# Minibinder design against a gammaproteobacterial RNA-binding protein

The starting design was a helical minibinder of 69 residues, modelled against an RNA-binding protein from Gammaproteobacteria (the target sequence may be a single domain of it). None of the binders here was made or assayed, so all structures and binding effects are predictions.

Target: MIVADNGLTEGVLAELERALNDHELIKVQLRVAEREDRLAAIEALCQSGRAELVQVIGKMALLYRKNPKPNRNLSNVIRHQG

Starting design: GEDLSDILSPAEIRALLDFYWMGAVYLERQGDRRGLRRLRRQFREYRPGFDEVARNDPDRQAMIRFILQ

Backbone model:
């Protein structure tokens, strides 16, 4: 999913919730120029989604939230247990 | 290994690289060393395609380095 200069809009937060429920482990691309603004967006995403920040590389963040009833076809965690 | 550029677009190869990065980060945090070895073996088989799409892309170059550590 992508977060741009408009920040954490209602639409972004709804997409975040759906992505975490479906996939558990998600990549977020931060199309935000300033590093401090990117870090603030990441923190707000983790708070709003009740998600853990797993890794950051450049403008990419990896977020995780366990779904107690995961969809085996959509979960990125189940696919990696391999 | 297999040349991904024969069957996948550059955008598809970048998405696959990002997926291997996500898997490597997760498996490392879980301490799943056998899973990491399997993932790295698969990744190395397709590495020429990943190296090509990461040209002039420092973020994806860092992903490749992380996967292979």
């Amino acid at each position: 999913m992508i977060v741009a200069d408009n920040g954490l809009t209602e639409g972004v937060l709804a997409e975040l919730e759906r992505a975490l429920n479906d996939h558990e482990l998600i990549k977020v691309q931060l199309r935000v120029a300033e590093r401090e603004d990117r870090l603030a967006a990441i923190e707000a995403l983790c708070q709003s989604g009740r998600a853990e920040l797993v890794q950051v590389i450049g403008k990419m963040a990896l977020l995780y939230r366990k779904n107690p009833k995961p969809n085996r076809n959509l979960s990125n965690v189940i696919r990696h247990q391999g | 290994g297999e040349d991904l550029s024969d069957i996948l677009s550059p955008a598809e190869i970048r998405a696959l690289l990002d997926f291997y990065w996500m898997g490597a980060v997760y498996l490392e945090r879980q301490g799943d060393r056998r899973g990491l070895r399997r993932l790295r073996r698969q990744f190395r088989e397709y590495r020429p395609g990943f190296d090509e799409v990461a040209r002039n892309d420092p973020d994806r170059q860092a992903m490749i380095r992380f996967i292979l550590q």

The binder's first helix lay across the target's strands. Binder W21, M22 and V25 covered a largely hydrophobic patch including target L25, I26, I57, M60 and L62, while binder F19 and Y26 reached the region of target V77, R79 and H80. Binder D18 formed a salt bridge with target K27, and binder R29 another with target E52. From the third helix, binder D59 rested against target G58, M63 lay on target I57 and M60, and R60 sat near the like charge of target K27.

Mutations always refer to the binder. Each step was built on, and compared with, the best design up to that point, called the current lead.

## Step 1: L27→I and D59→S

L27→I with D59→S reduced predicted binding. Binder L27, in the first helix, had only grazed target H80, and D59 had rested on target G58. The variant could not be placed reliably, so its contacts offered no explanation. The starting design remained the current lead.

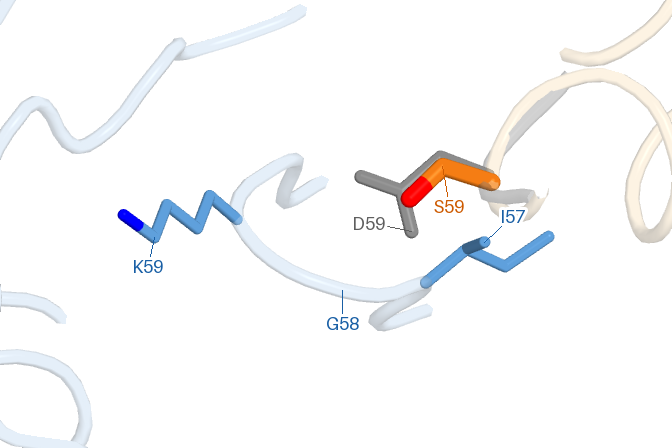
D59→S near target I57, G58 and K59, overlaid on the earlier pose, with the old side chain gray, the new one orange and target residues blue. Here and below, any dashes link polar atoms that lie close in one sampled model; a bond that most other predictions lack is treated as absent in the text.

## Step 2: R60→K, A62→V and F66→Y

The third-helix mutations R60→K, A62→V and F66→Y ranked worse and were dropped. Lysine preserved the positive charge that had sat beside target K27, while the other mutations enlarged residues that had brushed target I57 and Q55. No dependable binding mode emerged to show which mattered.

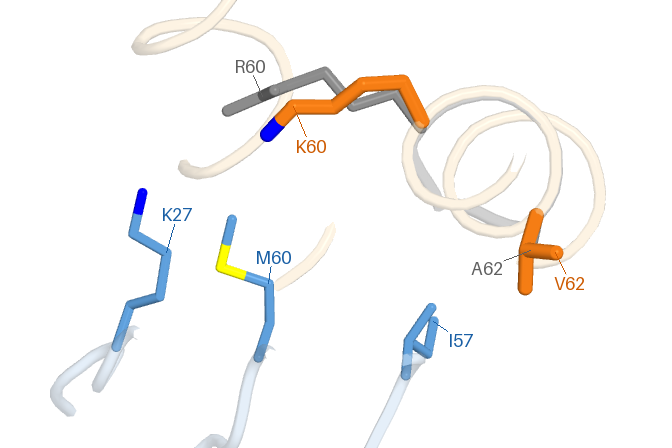
R60→K and A62→V with target K27, I57 and M60, superimposed on the earlier pose.

## Step 3: A15→D, G23→E and G49→A

Combining A15→D, G23→E and G49→A gave a predicted loss. Binder A15 (first helix) and G49 (second helix) had no stable contact with the target, and G23 (first helix) had scarcely reached target H80. The variant's position was uncertain and the cause unclear, and it was set aside.

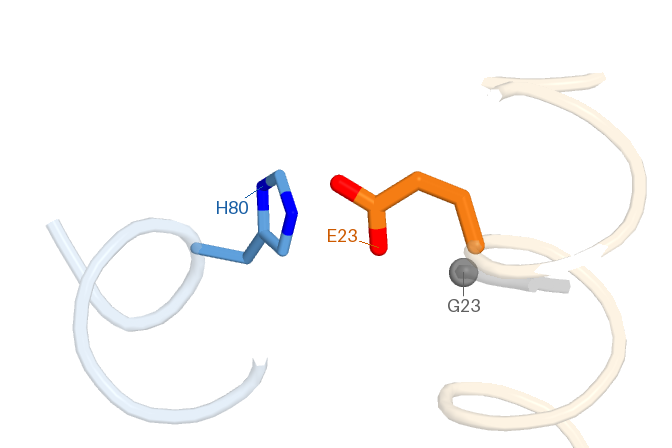
G23→E beside target H80.

## Step 4: D18→E and R38→H

For D18→E with R38→H, the predicted effect was strongly negative. Binder D18 had paired with target K27, whereas R38, in the second helix, had only skimmed target G82. Glutamate keeps the charge but adds length, which may have upset the salt bridge, although the model was too uncertain to tell. Neither mutation was kept.

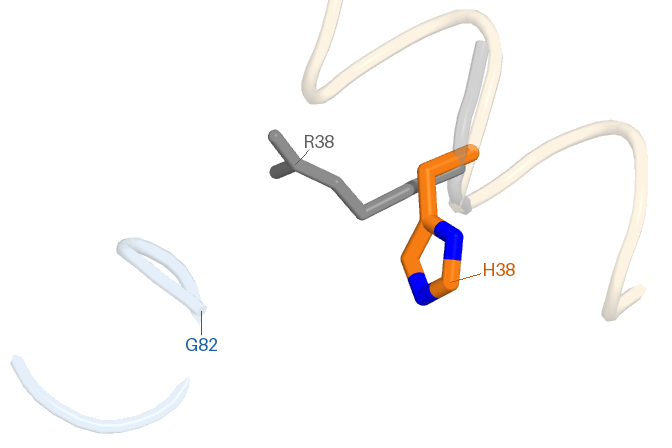
R38→H near target G82, overlaid on the earlier pose.

## Step 5: F19→V and D59→N

F19→V and D59→N together ranked far worse and were discarded. Valine offers much less surface than the ring that had leaned on target R79 and H80, and asparagine removed the charge next to target G58. Either could have contributed, but no reliable complex was available to inspect.

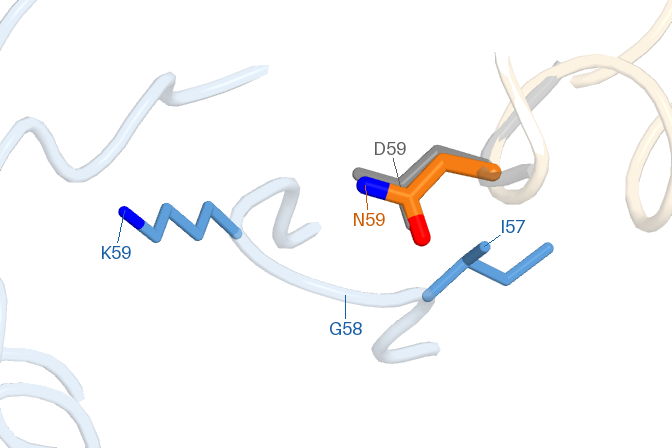
D59→N with target I57, G58 and K59, placed on the earlier pose.

## Step 6: D18→Q and M22→Y

With D18→Q and M22→Y, predicted binding was sharply reduced. Glutamine cannot form the salt bridge to target K27, and a rigid tyrosine may not fit where the flexible methionine had nestled against target L25, I26 and L62. Both explanations were tentative, since the variant found no clear placement. The starting design stayed the current lead.

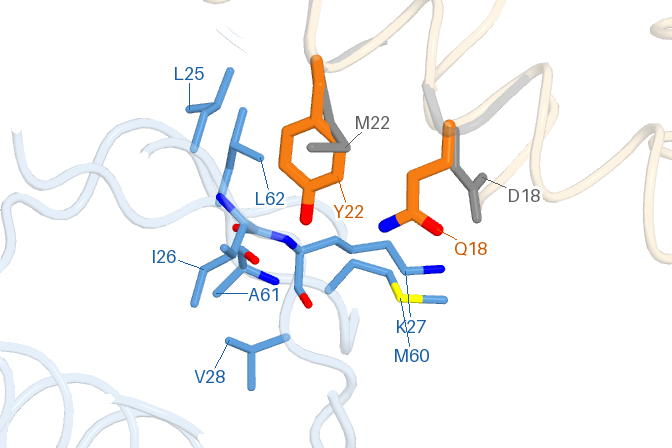
M22→Y and D18→Q near target L25, I26, K27 and L62, superimposed on the earlier pose.

## Step 7: R60→Y and M63→I

R60→Y with M63→I improved predicted binding and became the current lead. Where arginine had put a positive charge near target K27, tyrosine hydrogen-bonded to that lysine and lay against target M60. Binder I63 held on to target I57 but no longer touched target M60.

Binder W21 and M22 also gained contact with target K27, while binder V25 left target Q55 and binder Y26 left target L25. Trading repulsion for a hydrogen bond is a plausible source of the gain, though the mutations were not tried separately.

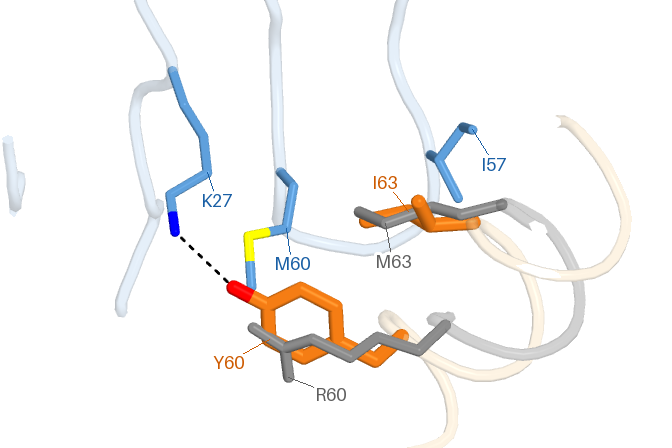
R60→Y and M63→I with target K27, I57 and M60.

## Step 8: R14→E and F66→W

R14→E and F66→W produced a large predicted gain, and both were carried forward. In the first helix, binder R14 had made no lasting contact, but glutamate formed a salt bridge with target K27. Binder F66 by now lay on target Q55 and I57, and tryptophan covered the same residues with a larger ring. The charge pairing, the extra surface or both may have helped.

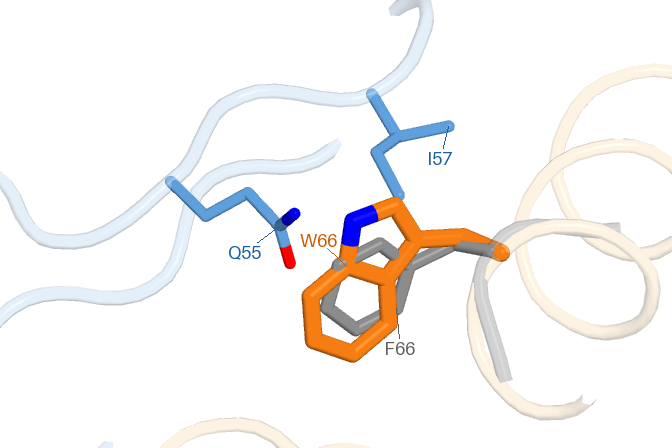
F66→W against target Q55 and I57.

## Step 9: W21→Y and Y60→L

The pair W21→Y and Y60→L ranked far worse and was not retained. Binder Y21 kept tryptophan's hydrogen bond to target Q55 and its contacts with target I57 and L62, but lost target K27 and M60. Binder L60, unable to hydrogen-bond through its side chain, only grazed target K27 and left target M60. Both mutations thus uncovered the same part of the target, a likely reason for the loss.

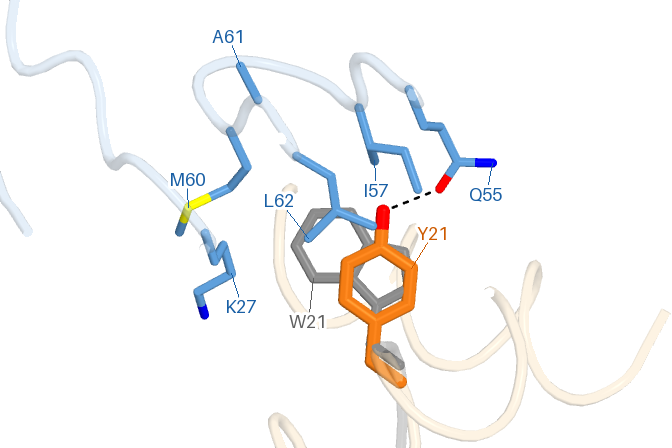
W21→Y among target K27, Q55, I57, M60 and L62.

## Step 10: F19→Q, D59→E and W66→E

The predicted effect of F19→Q, D59→E and W66→E was positive, making this variant the current lead. Binder F19 had lain on target R79 and H80, with a backbone hydrogen bond to the latter; glutamine instead hydrogen-bonded to target N76 and R79. Binder E59 kept the hydrogen bond to the backbone of target K59, and its packing moved from target G58 and M60 to G58 and K59. Binder E66 preserved the contacts with target Q55 and I57 and added a hydrogen bond to Q55.

Elsewhere, binder Y26 gained target Y64 and binder L27 settled against target H80, while binder E14 and M22 lost their interactions with target K27. Polar side chains seemed to suit these edges of the site, but no single mutation could be credited.

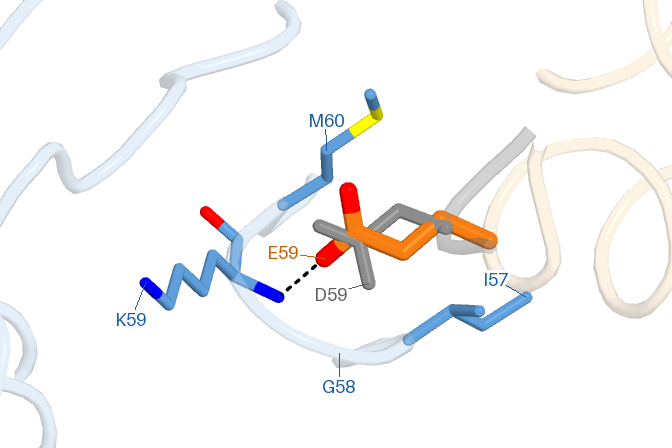
D59→E beside target I57, G58, K59 and M60.

## Step 11: E59→G and E66→R

E59→G with E66→R caused a large predicted loss and was dropped. Glycine gave up the hold on the target's G58–K59 loop and merely brushed target I57. Arginine matched glutamate's contacts with target Q55 and I57, while binder W21 gained packing on target Q55 and binder Y26 lost target Y64. The released loop was the most visible explanation, though the charge reversal may also have counted.

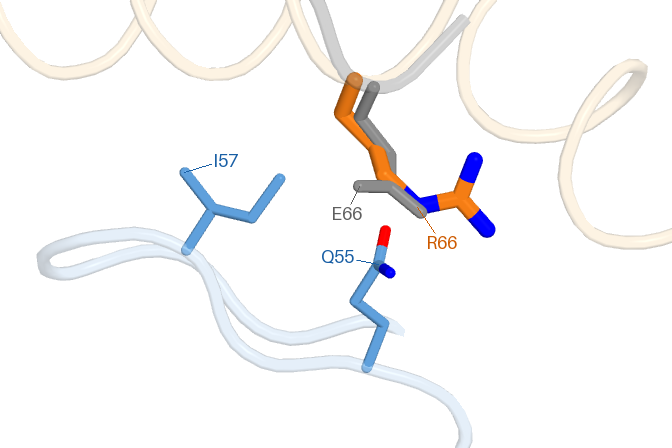
E66→R with target Q55 and I57.

## Step 12: E59→K and I63→K

Introducing E59→K and I63→K greatly reduced predicted binding, so the current lead stood. One lysine replaced the acid beside target K59, and the other replaced the hydrophobic contact with target I57. Repulsion from the target's lysines would be a reasonable guess, but the variant could not be positioned with confidence.

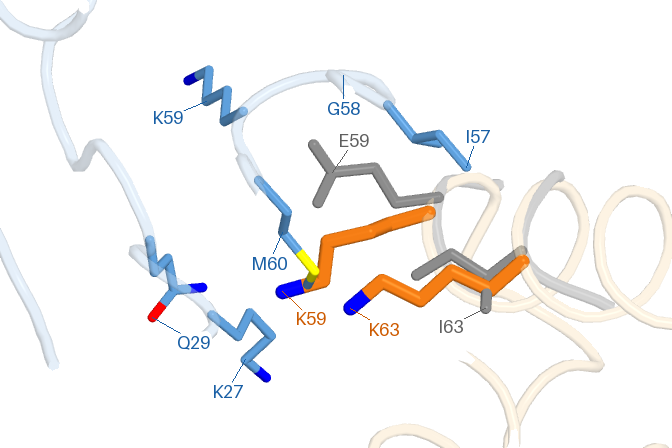
E59→K and I63→K near target K27, I57, G58, K59 and M60, overlaid on the earlier pose.

## Step 13: G23→H and D32→S

G23→H with D32→S ranked far worse and was discarded. Binder G23 and the loop residue D32 had each been in marginal contact with target H80. Histidine now pressed against H80 and hydrogen-bonded to it, while serine made no steady contact.

Binder W21 gained packing on target Q55, but binder Q19 lost its hydrogen bond to target N76, Y26 left target Y64, and L27 left target H80. The added bulk may have displaced these neighbors, costing more than the new bond supplied.

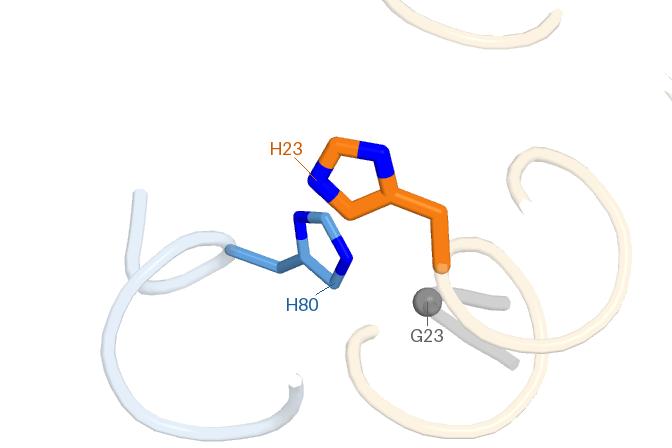
G23→H next to target H80.

## Step 14: Y26→L and R29→D

Predicted binding was reduced by Y26→L and R29→D, and neither was kept. Binder Y26 had spanned target Y64, V77, H80 and Q81, hydrogen-bonding to Q81. Leucine retained target V77 and H80 and picked up L25, but lost the rest. Aspartate gave up arginine's salt bridge with target E52 and its contact with V54, as expected of a short acid facing another acid.

Binder V25 and L27 also lost target V54 and H80, respectively, although binder M22 regained target K27. This end of the first helix appeared to need longer side chains.

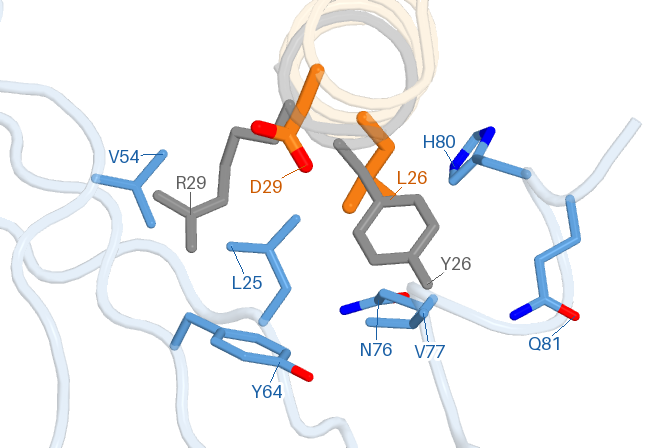
Y26→L and R29→D with target L25, V54, Y64, V77, H80 and Q81.

## Step 15: D18→P and Y60→F

D18→P with Y60→F had a strongly negative predicted effect, leaving the current lead in place. Proline still touched target K27 but could not form a salt bridge, and it tends to distort helices. Phenylalanine, lacking tyrosine's hydroxyl, held neither target K27 nor M60.

Binder Q19 lost its hydrogen bonds to target N76 and R79, and binder W21 traded packing on target K27 for Q55. Depriving K27 of its polar partners probably contributed to the loss.

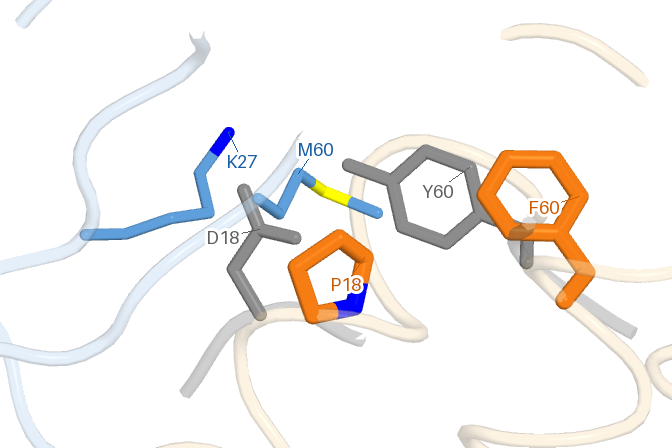
D18→P and Y60→F around target K27 and M60.

## Step 16: E59→D and Y60→R

Restoring the starting residues through E59→D and Y60→R ranked far worse, and the variant was dropped. Aspartate kept the hydrogen bond to the backbone of target K59 and the contact with G58, but no longer lay against K59. Arginine gave up tyrosine's interactions with target K27 and M60 and brought back the like charge near K27, a probable penalty. Binder Y26 lost target Y64, and binder W21 gained packing on target Q55.

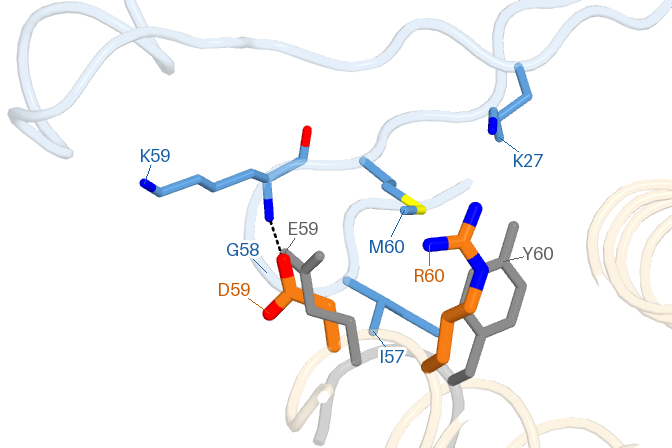
E59→D and Y60→R with target K27, I57, G58, K59 and M60.

## Step 17: E59→D and Y60→I

E59→D with Y60→I gave a predicted loss and was not adopted. Aspartate behaved as in step 16, isoleucine made no stable contact with the target, and binder Y26 again lost target Y64. The two variants differed only at binder position 60, so the milder loss here suggested that a positive charge near target K27 cost more than simply losing the contact.

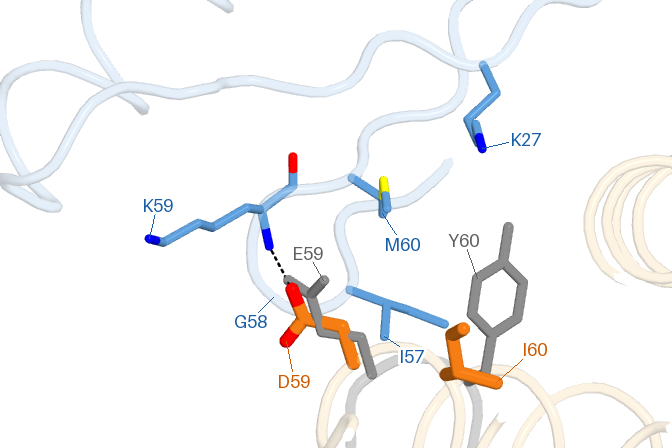
E59→D and Y60→I with target K27, I57, G58, K59 and M60.

## The final design

The best design overall came from step 10. It carried R14→E, F19→Q, D59→E, R60→Y, M63→I and F66→E, ranked far better than the start, and had a confidently predicted interface.

Final design: GEDLSDILSPAEIEALLDQYWMGAVYLERQGDRRGLRRLRRQFREYRPGFDEVARNDPEYQAIIREILQ

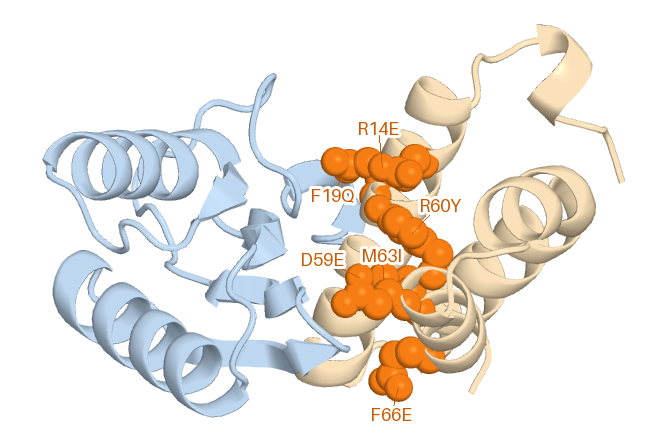
The final complex, with the target pale blue, the binder pale orange and side chains that differ from the start shown as orange spheres.

## What the predictions favor for this target

Because mutations were made in groups, preferences at single positions are inferences. The predictions favor a hydrophobic center, with a large aromatic at binder 21, a flexible nonpolar residue at 22, and V25 and I63 alongside, together covering target L25, I26, V54, I57, M60 and L62. Target K27 is best met by an acid and a hydrogen-bonding aromatic, here binder D18 and Y60. Binder E14 arrived with a large predicted gain, but its salt bridge did not persist.

Around the edge, the models favor polar side chains with reach: binder Q19 for target N76 and R79, Y26 for target Y64, H80 and Q81, R29 for target E52, E59 for the target's G58–K59 loop, and E66 for target Q55.

They argue against positive charge at binder 59, 60 or 63, near the target's lysines, and against purely nonpolar replacements for binder Y60. Added bulk at binder 23, shorter side chains at 21, 26 or 29, and any tried replacement of binder D18 also came with predicted losses.